User: The target is a bacterial thioredoxin, a small protein that reduces disulfide bonds in other proteins. The site of interest is the surface around its active-site cysteines, and the binder is a nanobody.

Target sequence: MATIDVTDSTFEATVLKSDKPVLVDFWADWCGPCKQLSPVVEELSDKYEGQMVFAKIDTNANTATPMNYQVMALPTLLVFKDGQVVNQITGATTKAKLVQAIEGSL

Starting nanobody: QVQLVETGGGLVQAGGSLRLSCAASGRSISDYFIAWFRQAPGTEREFVALILSDGSTYYADSVKGRFVISRDNDKNMAYLQMNSLKSEDTAIYYCGAGEYDPERESYSLEPLAYWGQGTQVTVSS

This is the structural model for those sequences.
């Protein structure tokens, strides 16, 4: 299962109203560390299929959502559960740290 | 804190060209990425173009091939050359600046709140 692209207008329905936890990848195409993280997030989206929704949001095209959730750096991963942020990772990270954050949020 | 002033806007016929300037003061822009955004009345601010400190450039699909972003660190300036202008390019254009944190390997979005007053570009048909 691939990640789901979300926008400022689709964020509520896909992320906030989800009945599963949602990991949201805030990225931009000029962000080298974001590009390095992308294949790891895709791999984990397959591993946790059915347990967690994996979304990504292009911060070049979508400026309201990062502002609303005080995302002040890229890359940033937010984990939502029942419409609330329950975990945050900012900057470069490892697969092991991502797995820990995901497992702690299930 | 960097301060930014946009200039170079104006009225232009469709198909024409304009060059916008982003003048920085307070700090050298050599360690900053510079971005241009635009906002038409009744719309949200839209990304246009970005240039990193190493000179790498990125463009929104709507302007790719028509706009060219550049920088002159010695003059503390960035520029947006806008060619083949269309009526949908009518907007107030803003430049912004942001930092890279090498320890976190992250790009700061908060300094994109370092915006000038904007410069109006109006493209007539």
């Amino acid at each position: 299962m691939a990640t789901i692209d979300v926008t400022d207008s689709t964020f509520e329905a896909t992320v906030l109203k989800s009945d599963k936890p949602v990991l949201v990848d805030f990225w931009a195409d000029w962000c080298g560390p974001c590009k390095q993280l992308s294949p790891v997030v895709e791999e984990l989206s397959d591993k946790y299929e059915g347990q967690m929704v994996f979304a990504k949001i292009d911060t070049n095209a979508n400026t309201a959502t990062p502002m609303n959730y005080q995302v002040m750096a890229l890359p940033t991963l937010l984990v939502f559960k029942d419409g609330q942020v329950v975990n945050q990772i900012t900057g470069a990270t490892t697969k092991a740290k991502l797995v820990q954050a995901i497992e702690g949020s299930l | 804190q960097v301060q930014l002033v946009e200039t170079g806007g104006g009225l232009v016929q469709a198909g024409g060209s304009l060059r916008l300037s982003c003048a920085a003061s307070g700090r050298s822009i050599s360690d900053y990425f510079i971005a241009w955004f635009r906002q038409a009345p009744g719309t949200e601010r839209e990304f246009v173009a970005l240039i990193l400190s190493d000179g790498s450039t990125y463009y929104a699909d709507s302007v790719k091939g028509r706009f060219v972003i550049s920088r002159d660190n010695d003059k503390n300036m960035a520029y947006l050359q806008m060619n083949s202008l269309k009526s949908e390019d009518t907007a107030i254009y803003y430049c912004g600046a942001g930092e890279y944190d090498p320890e976190r390997e992250s790009y700061s979005l908060e300094p994109l709140a370092y915006w000038g007053q904007g410069t109006q570009v109006t493209v007539s048909s």

What is this site like?

Advisor: On the target, Trp30, Cys31, Gly32 and Pro33 lie beside two loops, one running from Met72 to Pro75 and the other carrying Gly91 and Ala92. The patch is largely nonpolar, with polar residues such as Asp29 and Asn60 nearby. Numbering is sequential along each chain, not an antibody scheme. Every structure and change in binding here is computed rather than measured.

User: What does S106V do in the nanobody's CDR3?

Advisor: Ser106 has no contacts to describe, because the starting design cannot be placed reliably on the target. The mutation is predicted to be advantageous. A defined complex emerges, with Val106 against the target's Gly91. Valine may cover the flat surface at that glycine and favor an extended backbone. This design becomes the reference, the best so far, on which new designs are built and against which they are judged.

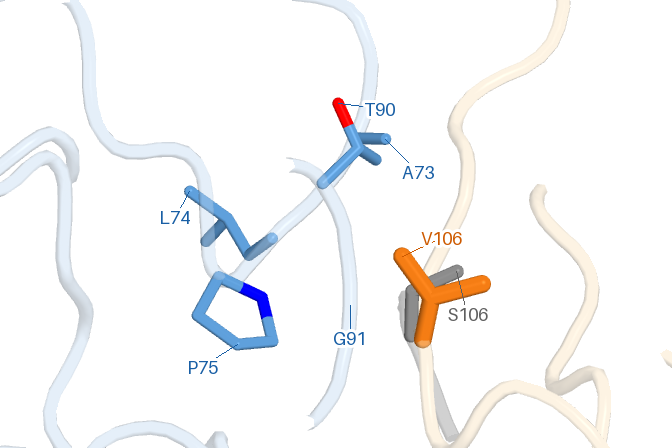
S106V is shown with the old side chain in gray, the new one in orange, and target residues including Ala73, Thr90 and Gly91 in blue. Dashes in these pictures mark polar contacts in a single prediction; only those that persist from model to model count as bonds in the text.

User: What about E105W, next door?

Advisor: Glu105 rests against the target's Pro33 and Ala92. Tryptophan here is predicted to be strongly damaging. No reliable binding arrangement remains, perhaps because the rigid ring cannot fit where the slimmer glutamate lies.

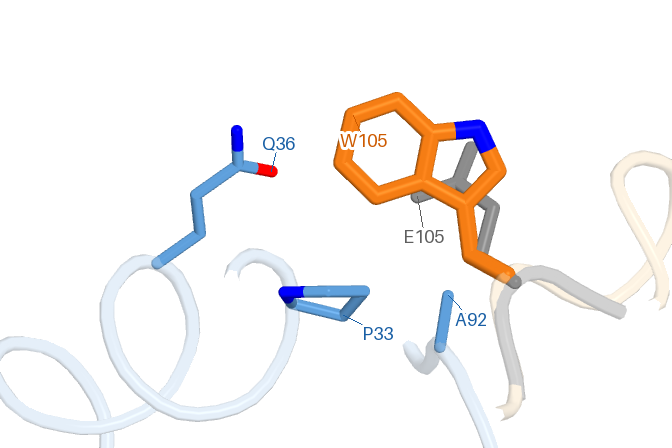
E105W is shown with target residues Pro33, Gln36 and Ala92.

User: How does L50I+Y107I fare?

Advisor: Leu50 in CDR2 touches the target's Trp30. Tyr107 in CDR3 lies against the target's Trp30, Cys31 and Pro33, and its backbone hydrogen-bonds to that of Leu74. The pair is predicted to be damaging, and the nanobody's placement becomes uncertain. Isoleucine may cover the active site less well than a flat ring, though either mutation could be responsible.

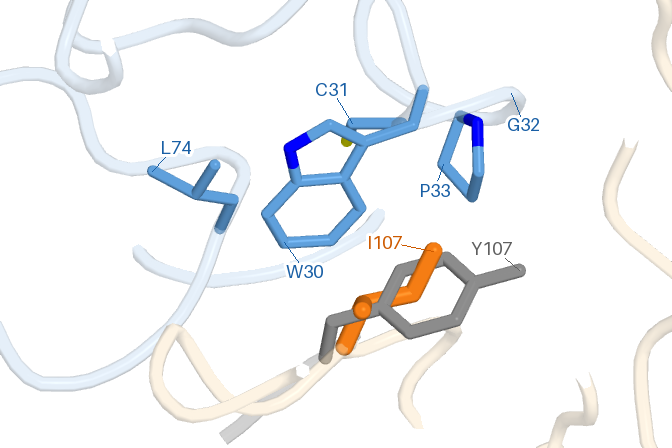
Y107I appears beside the target's Trp30, Cys31, Pro33 and Leu74.

User: And E105G?

Advisor: This removes the side chain that meets the target's Pro33 and Ala92, which is predicted to be damaging. The complex is no longer well defined. Since both glycine and tryptophan fall short, the position may need some packing surface without great bulk, or may benefit from glutamate's charge.

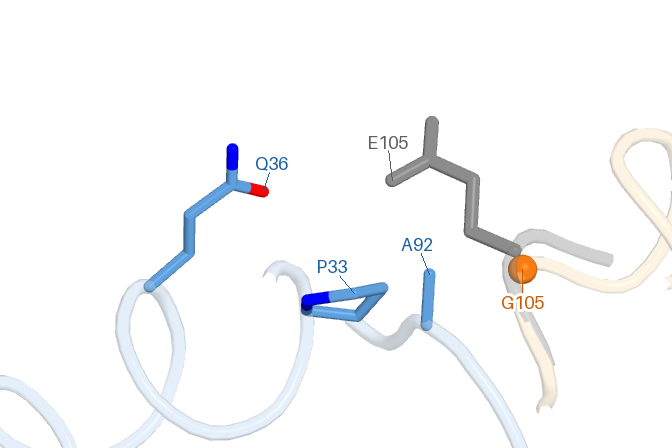
E105G is drawn with Pro33, Gln36 and Ala92 of the target.

User: What happens with L50M+Y107W?

Advisor: Both original residues contact the target's Trp30, with Tyr107 also reaching Cys31, Pro33 and the Leu74 backbone. The combination is predicted to be severely damaging, leaving no dependable pose. Both replacements are hydrophobic, so shape probably matters at one or both positions.

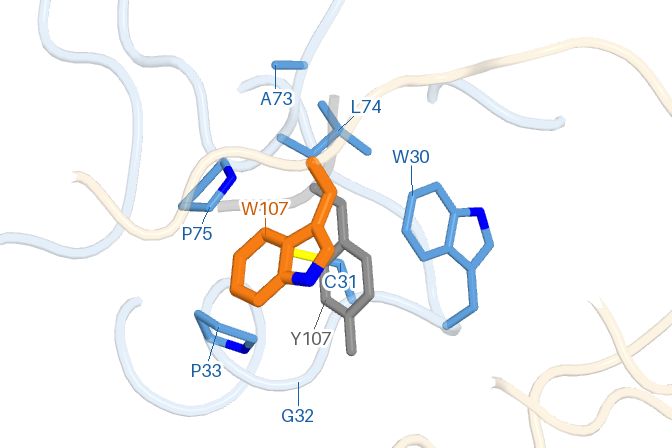
Y107W is shown among target residues Trp30, Cys31, Pro33 and Pro75.

User: What about L109D+E110P, further along CDR3?

Advisor: Leu109 shares a backbone hydrogen bond with the target's Met72, which Glu110 only grazes. Changing them together is predicted to be strongly damaging. New contacts cannot be assigned, but aspartate would bring charge to a nonpolar patch, and proline could distort the neighboring backbone bond.

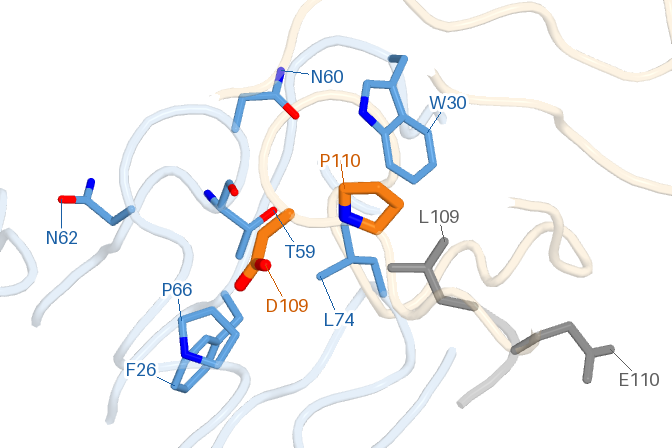
L109D+E110P is overlaid on the earlier design's pose, with target residues including Trp30, Asn60 and Leu74.

User: How does Y100T+V106P compare?

Advisor: In CDR3, Tyr100 brushes the target's Pro33, while Val106 sits on its Gly91. These mutations are predicted to be highly damaging, with no settled placement. Proline may bend the loop away from a useful shape, although losing the tyrosine ring could also matter.

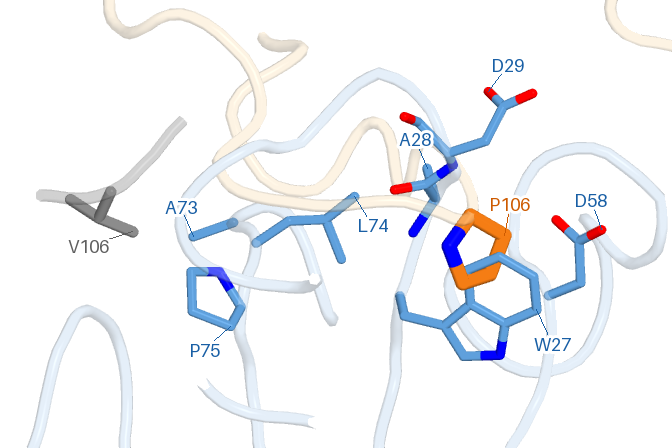
V106P is laid onto the earlier design's pose, with target residues including Asp29, Ala73 and Leu74.

User: And Y58L+R104S?

Advisor: Tyr58 in CDR2 leans on the target's Asp29 and Trp30, and Arg104 in CDR3 bonds backbone to backbone with its Ala92. The pair is predicted to be strongly damaging, and the interface is unresolved. Serine could make the same backbone bond, so the cost may lie in lost tyrosine packing or an altered loop shape.

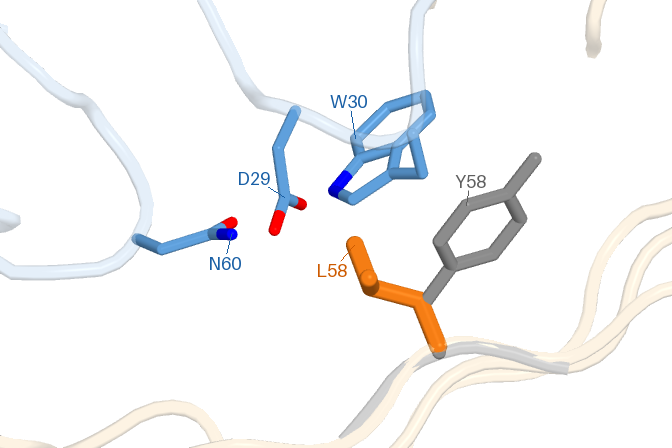
Y58L is superimposed on the earlier design's pose, beside the target's Asp29, Trp30 and Asn60.

User: What does V106I+P111K do?

Advisor: Val106 contacts the target's Gly91, and Pro111 in CDR3 lightly touches its Met72. This change is predicted to be damaging. No trustworthy pose results. Proline may help shape the loop despite its slight contact, or isoleucine may fit less neatly than valine.

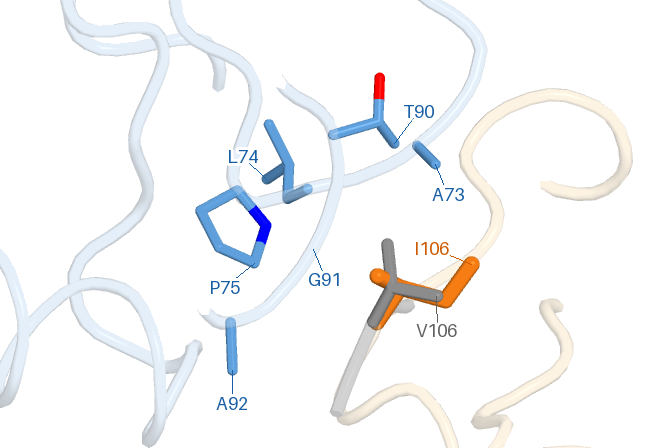
V106I appears with target residues Ala73, Thr90, Gly91 and Ala92.

User: What about L50E+L109F?

Advisor: Leu50 meets the target's Trp30, and Leu109 pairs with the backbone of its Met72. Replacing both is predicted to be damaging, and the binding arrangement is uncertain. A charge beside the tryptophan ring is a plausible cost, but phenylalanine's own effect cannot be separated.

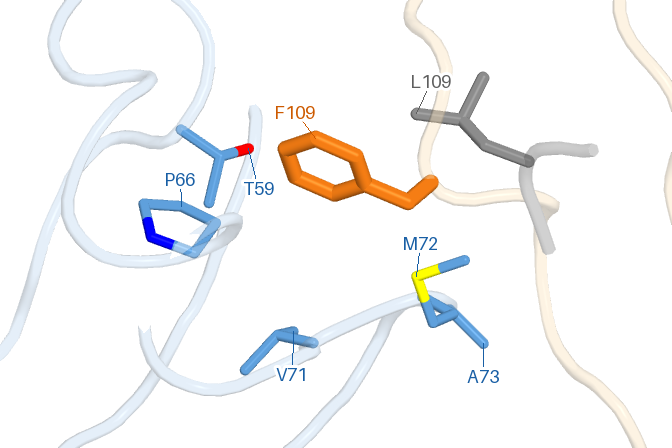
L109F is shown near the target's Pro66, Val71, Met72 and Ala73.

User: How does Y58L+L109W fare?

Advisor: Tyr58 covers the target's Asp29 and Trp30, while Leu109 contributes only its backbone bond to Met72. Together the mutations are predicted to be advantageous, and this design becomes the reference.

Trp109 keeps that bond and adds packing against the target's Met72, Ala73 and Leu74, whereas Leu58 touches only Trp30. The nanobody's framework contacts shift too. Phe37 and Phe47 reach the target's Trp30, with Phe47 leaving Asn60. Glu44 trades an approach to the target's like-charged Asp8 for contact with Ala61, and Arg45 loses its hydrogen bond to the target's Thr63. The larger nonpolar surface at 109 is a likely benefit, though neither mutation is tested alone.

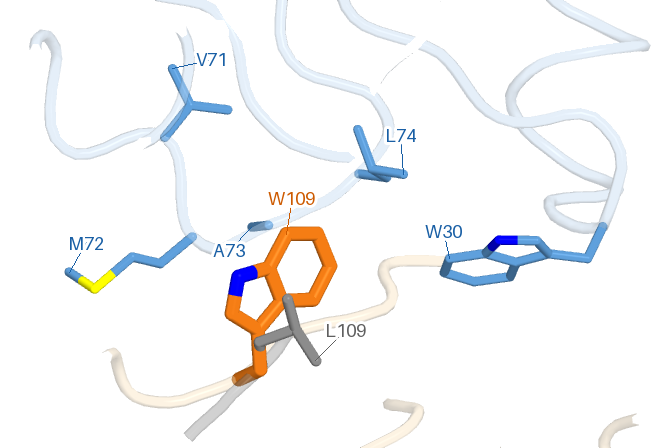
L109W is drawn with target residues Trp30, Met72, Ala73 and Leu74.

User: What happens with E105W+Y107K?

Advisor: Glu105 touches the target's Pro33 and Ala92, and Tyr107 now contacts its Trp30 and Cys31 while keeping the Leu74 backbone bond. The pair is predicted to be severely damaging, with no reliable complex. E105W is already unfavorable alone in an earlier design, and lysine may add the cost of charge on a nonpolar surface.

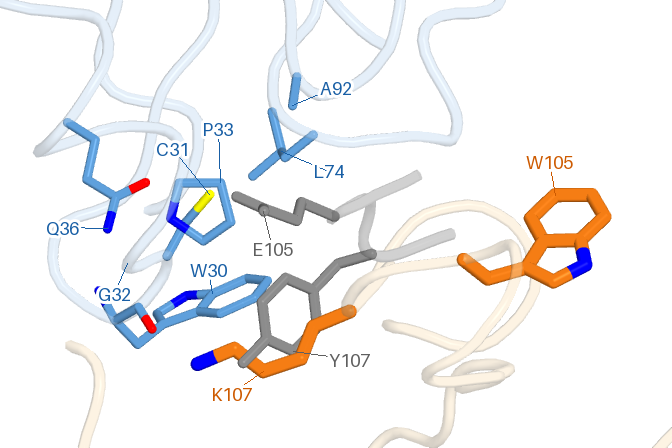
E105W+Y107K is overlaid on the earlier design's pose, with the target's Trp30, Cys31, Pro33 and Ala92.

User: And L58S+W109Q?

Advisor: Leu58 lies against the target's Trp30, and Trp109 spans its Met72, Ala73 and Leu74. These polar replacements are predicted to be strongly damaging. The nanobody loses its defined position, plausibly because two areas of hydrophobic contact shrink at once.

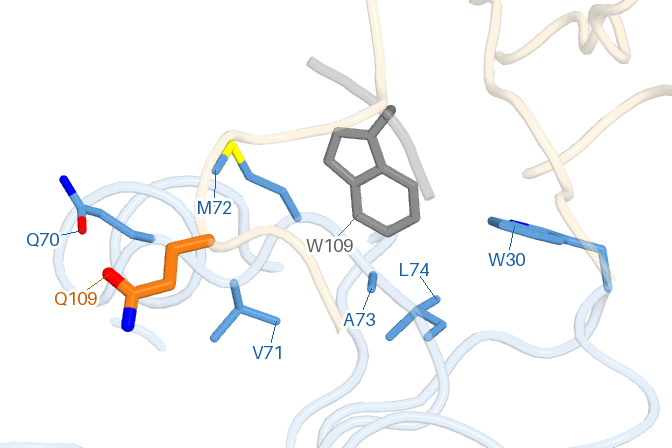
W109Q is laid onto the earlier design's pose, beside target residues Trp30, Met72, Ala73 and Leu74.

User: What does L58Y+S108K do?

Advisor: Leu58 contacts the target's Trp30, and Ser108 in CDR3 contacts its Ala73. This combination is predicted to be strongly advantageous. It becomes the reference, carrying Val106 and Trp109 forward.

The restored Tyr58 reaches both Asp29 and Trp30 on the target, while Lys108 stays on Ala73. Phe33 in CDR1 joins the packing around the target's Trp30. In the framework, Arg45 regains the target's Thr63 and Phe47 returns to Asn60, as Phe37 and Phe47 leave Trp30 and Glu44 leaves Ala61. Tyrosine may restore a favorable seating that complements Trp109. Lysine could contribute too, although it gains no new partner to explain how.

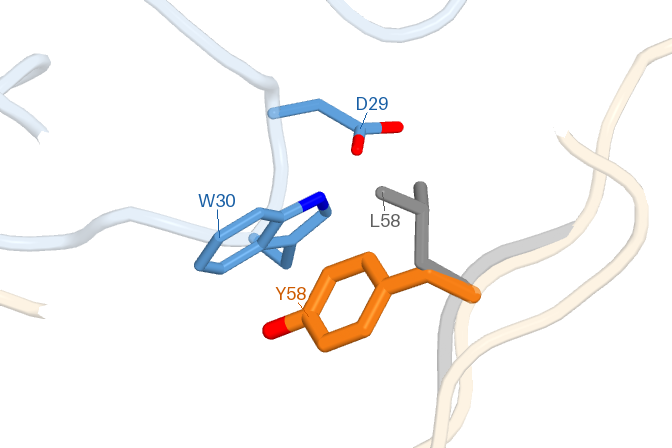
L58Y is shown with the old binder laid onto the new pose, beside the target's Asp29 and Trp30.

User: How about Y107W+L112F?

Advisor: Tyr107 covers the target's Trp30, Cys31 and Pro33, and Leu112 in CDR3 touches its Met72. Enlarging both is predicted to be highly damaging, and no clear pose survives. Both designs containing Trp107 fare poorly, which suggests limited room there, but each carries a second mutation.

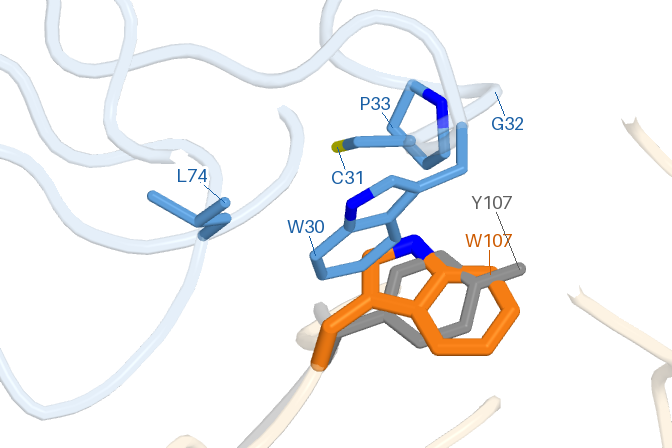
Y107W appears with Trp30, Cys31, Pro33 and Leu74 of the target.

User: What about W109L+E110Y?

Advisor: Trp109 now bridges the target's Trp30 and Met72, keeping its backbone bond, while Glu110 just skims Met72. The mutations are predicted to be strongly damaging. The new contacts are uncertain, but leucine may be too small to bridge that gap. Tyr110 could carry its own penalty.

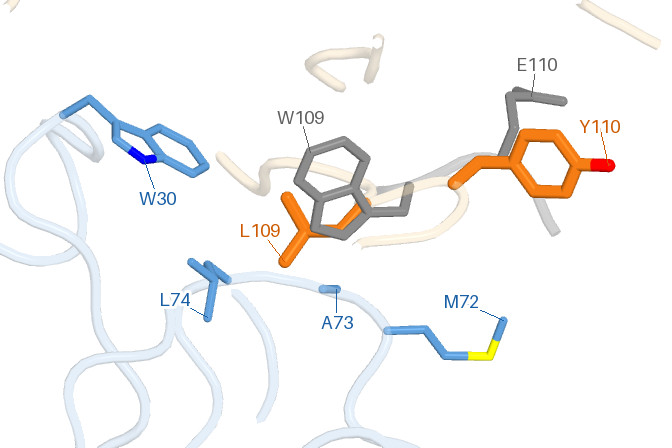
W109L+E110Y is shown with target residues Trp30, Met72, Ala73 and Leu74.

User: And V106T+Y107E?

Advisor: Val106 sits against the target's Ala73 and Gly91, and Tyr107 against its Trp30, Cys31 and Pro33. This pair is predicted to be severely damaging, leaving the complex undefined. Burying a hydroxyl and a carboxylate here would probably cost favorable interactions with water.

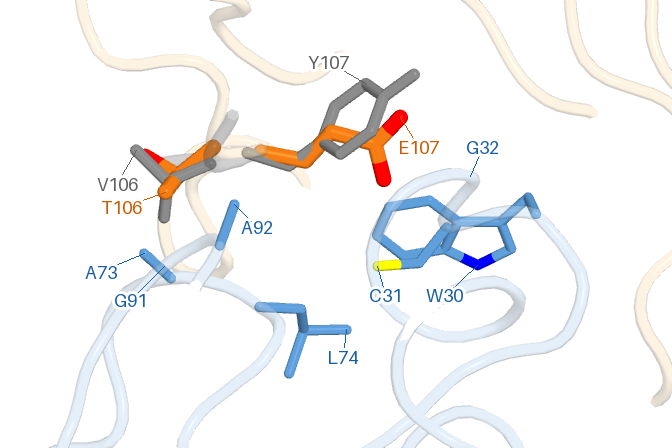
V106T+Y107E is drawn near the target's Trp30, Cys31, Ala73 and Gly91.

User: What does Y107T do alone?

Advisor: Tyr107 combines packing on the target's Trp30, Cys31 and Pro33 with a backbone bond to Leu74. Threonine is predicted to be strongly damaging, with no convincing placement. It could in principle keep the backbone bond, so the tyrosine side chain itself appears important, consistent with every other replacement there.

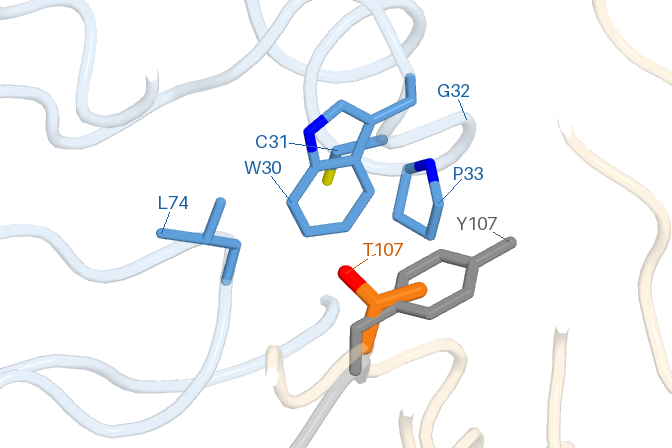
Y107T appears beside target residues Trp30, Cys31, Pro33 and Leu74.

User: How does L50K+V106M fare?

Advisor: Leu50 touches the target's Trp30, and Val106 its Ala73 and Gly91. The change is predicted to be strongly damaging. Yet Lys50 still meets Trp30, and Met106 keeps both partners while adding the target's Thr90. Trp109 also gains the target's Ala73 and Leu74, and Pro111 its Met72. These contacts do not explain the result, though partly burying lysine's charge might.

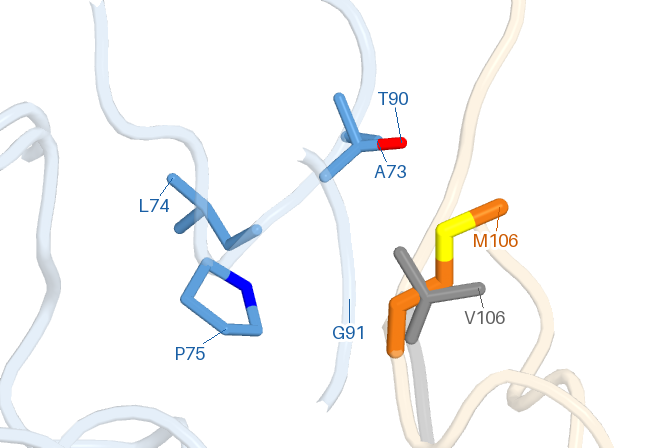
V106M is shown with the target's Ala73, Pro75, Thr90 and Gly91.

User: Which design is best overall?

Advisor: It is the one carrying S106V+S108K+L109W, with the original Tyr58 restored. Its predicted binding is far better than the start's, and its interface is modelled with confidence.

Final nanobody: QVQLVETGGGLVQAGGSLRLSCAASGRSISDYFIAWFRQAPGTEREFVALILSDGSTYYADSVKGRFVISRDNDKNMAYLQMNSLKSEDTAIYYCGAGEYDPEREVYKWEPLAYWGQGTQVTVSS

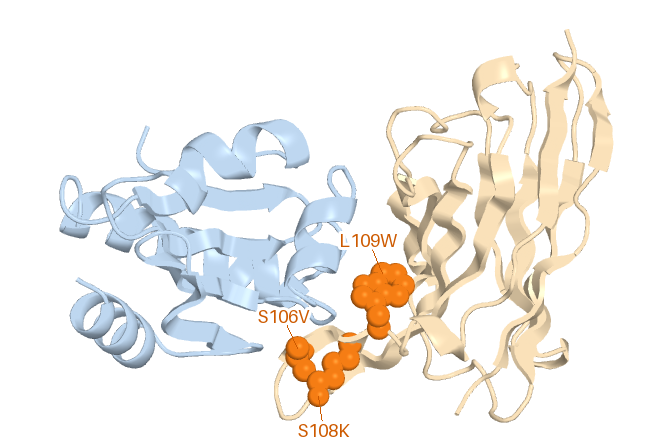
The whole final complex shows the target in pale blue and the binder in pale orange, with side chains that differ from the start as orange spheres.

User: What does this target want from a binder?

Advisor: The predictions favor a CDR3 laid along the target's exposed backbone, with binder residues 104, 107 and 109 hydrogen-bonding to Ala92, Leu74 and Met72, respectively. Single mutations give the clearest preferences: glutamate at 105 against the target's Pro33 and Ala92, compact valine at 106 over Gly91, and tyrosine at 107 across the active site.

Paired mutations suggest, less directly, surrounding the target's Trp30 with the binder's Leu50, Tyr58 and Trp109, the last also reaching Met72. Lys108 belongs to the best design, but its separate contribution is unknown.

The predictions argue against replacing Tyr107 or putting glycine or tryptophan at 105. They also disfavor designs with charge at 50, polar side chains at 109, or new prolines in this stretch of CDR3. Fit and chemistry appear to matter more than simply adding contacts.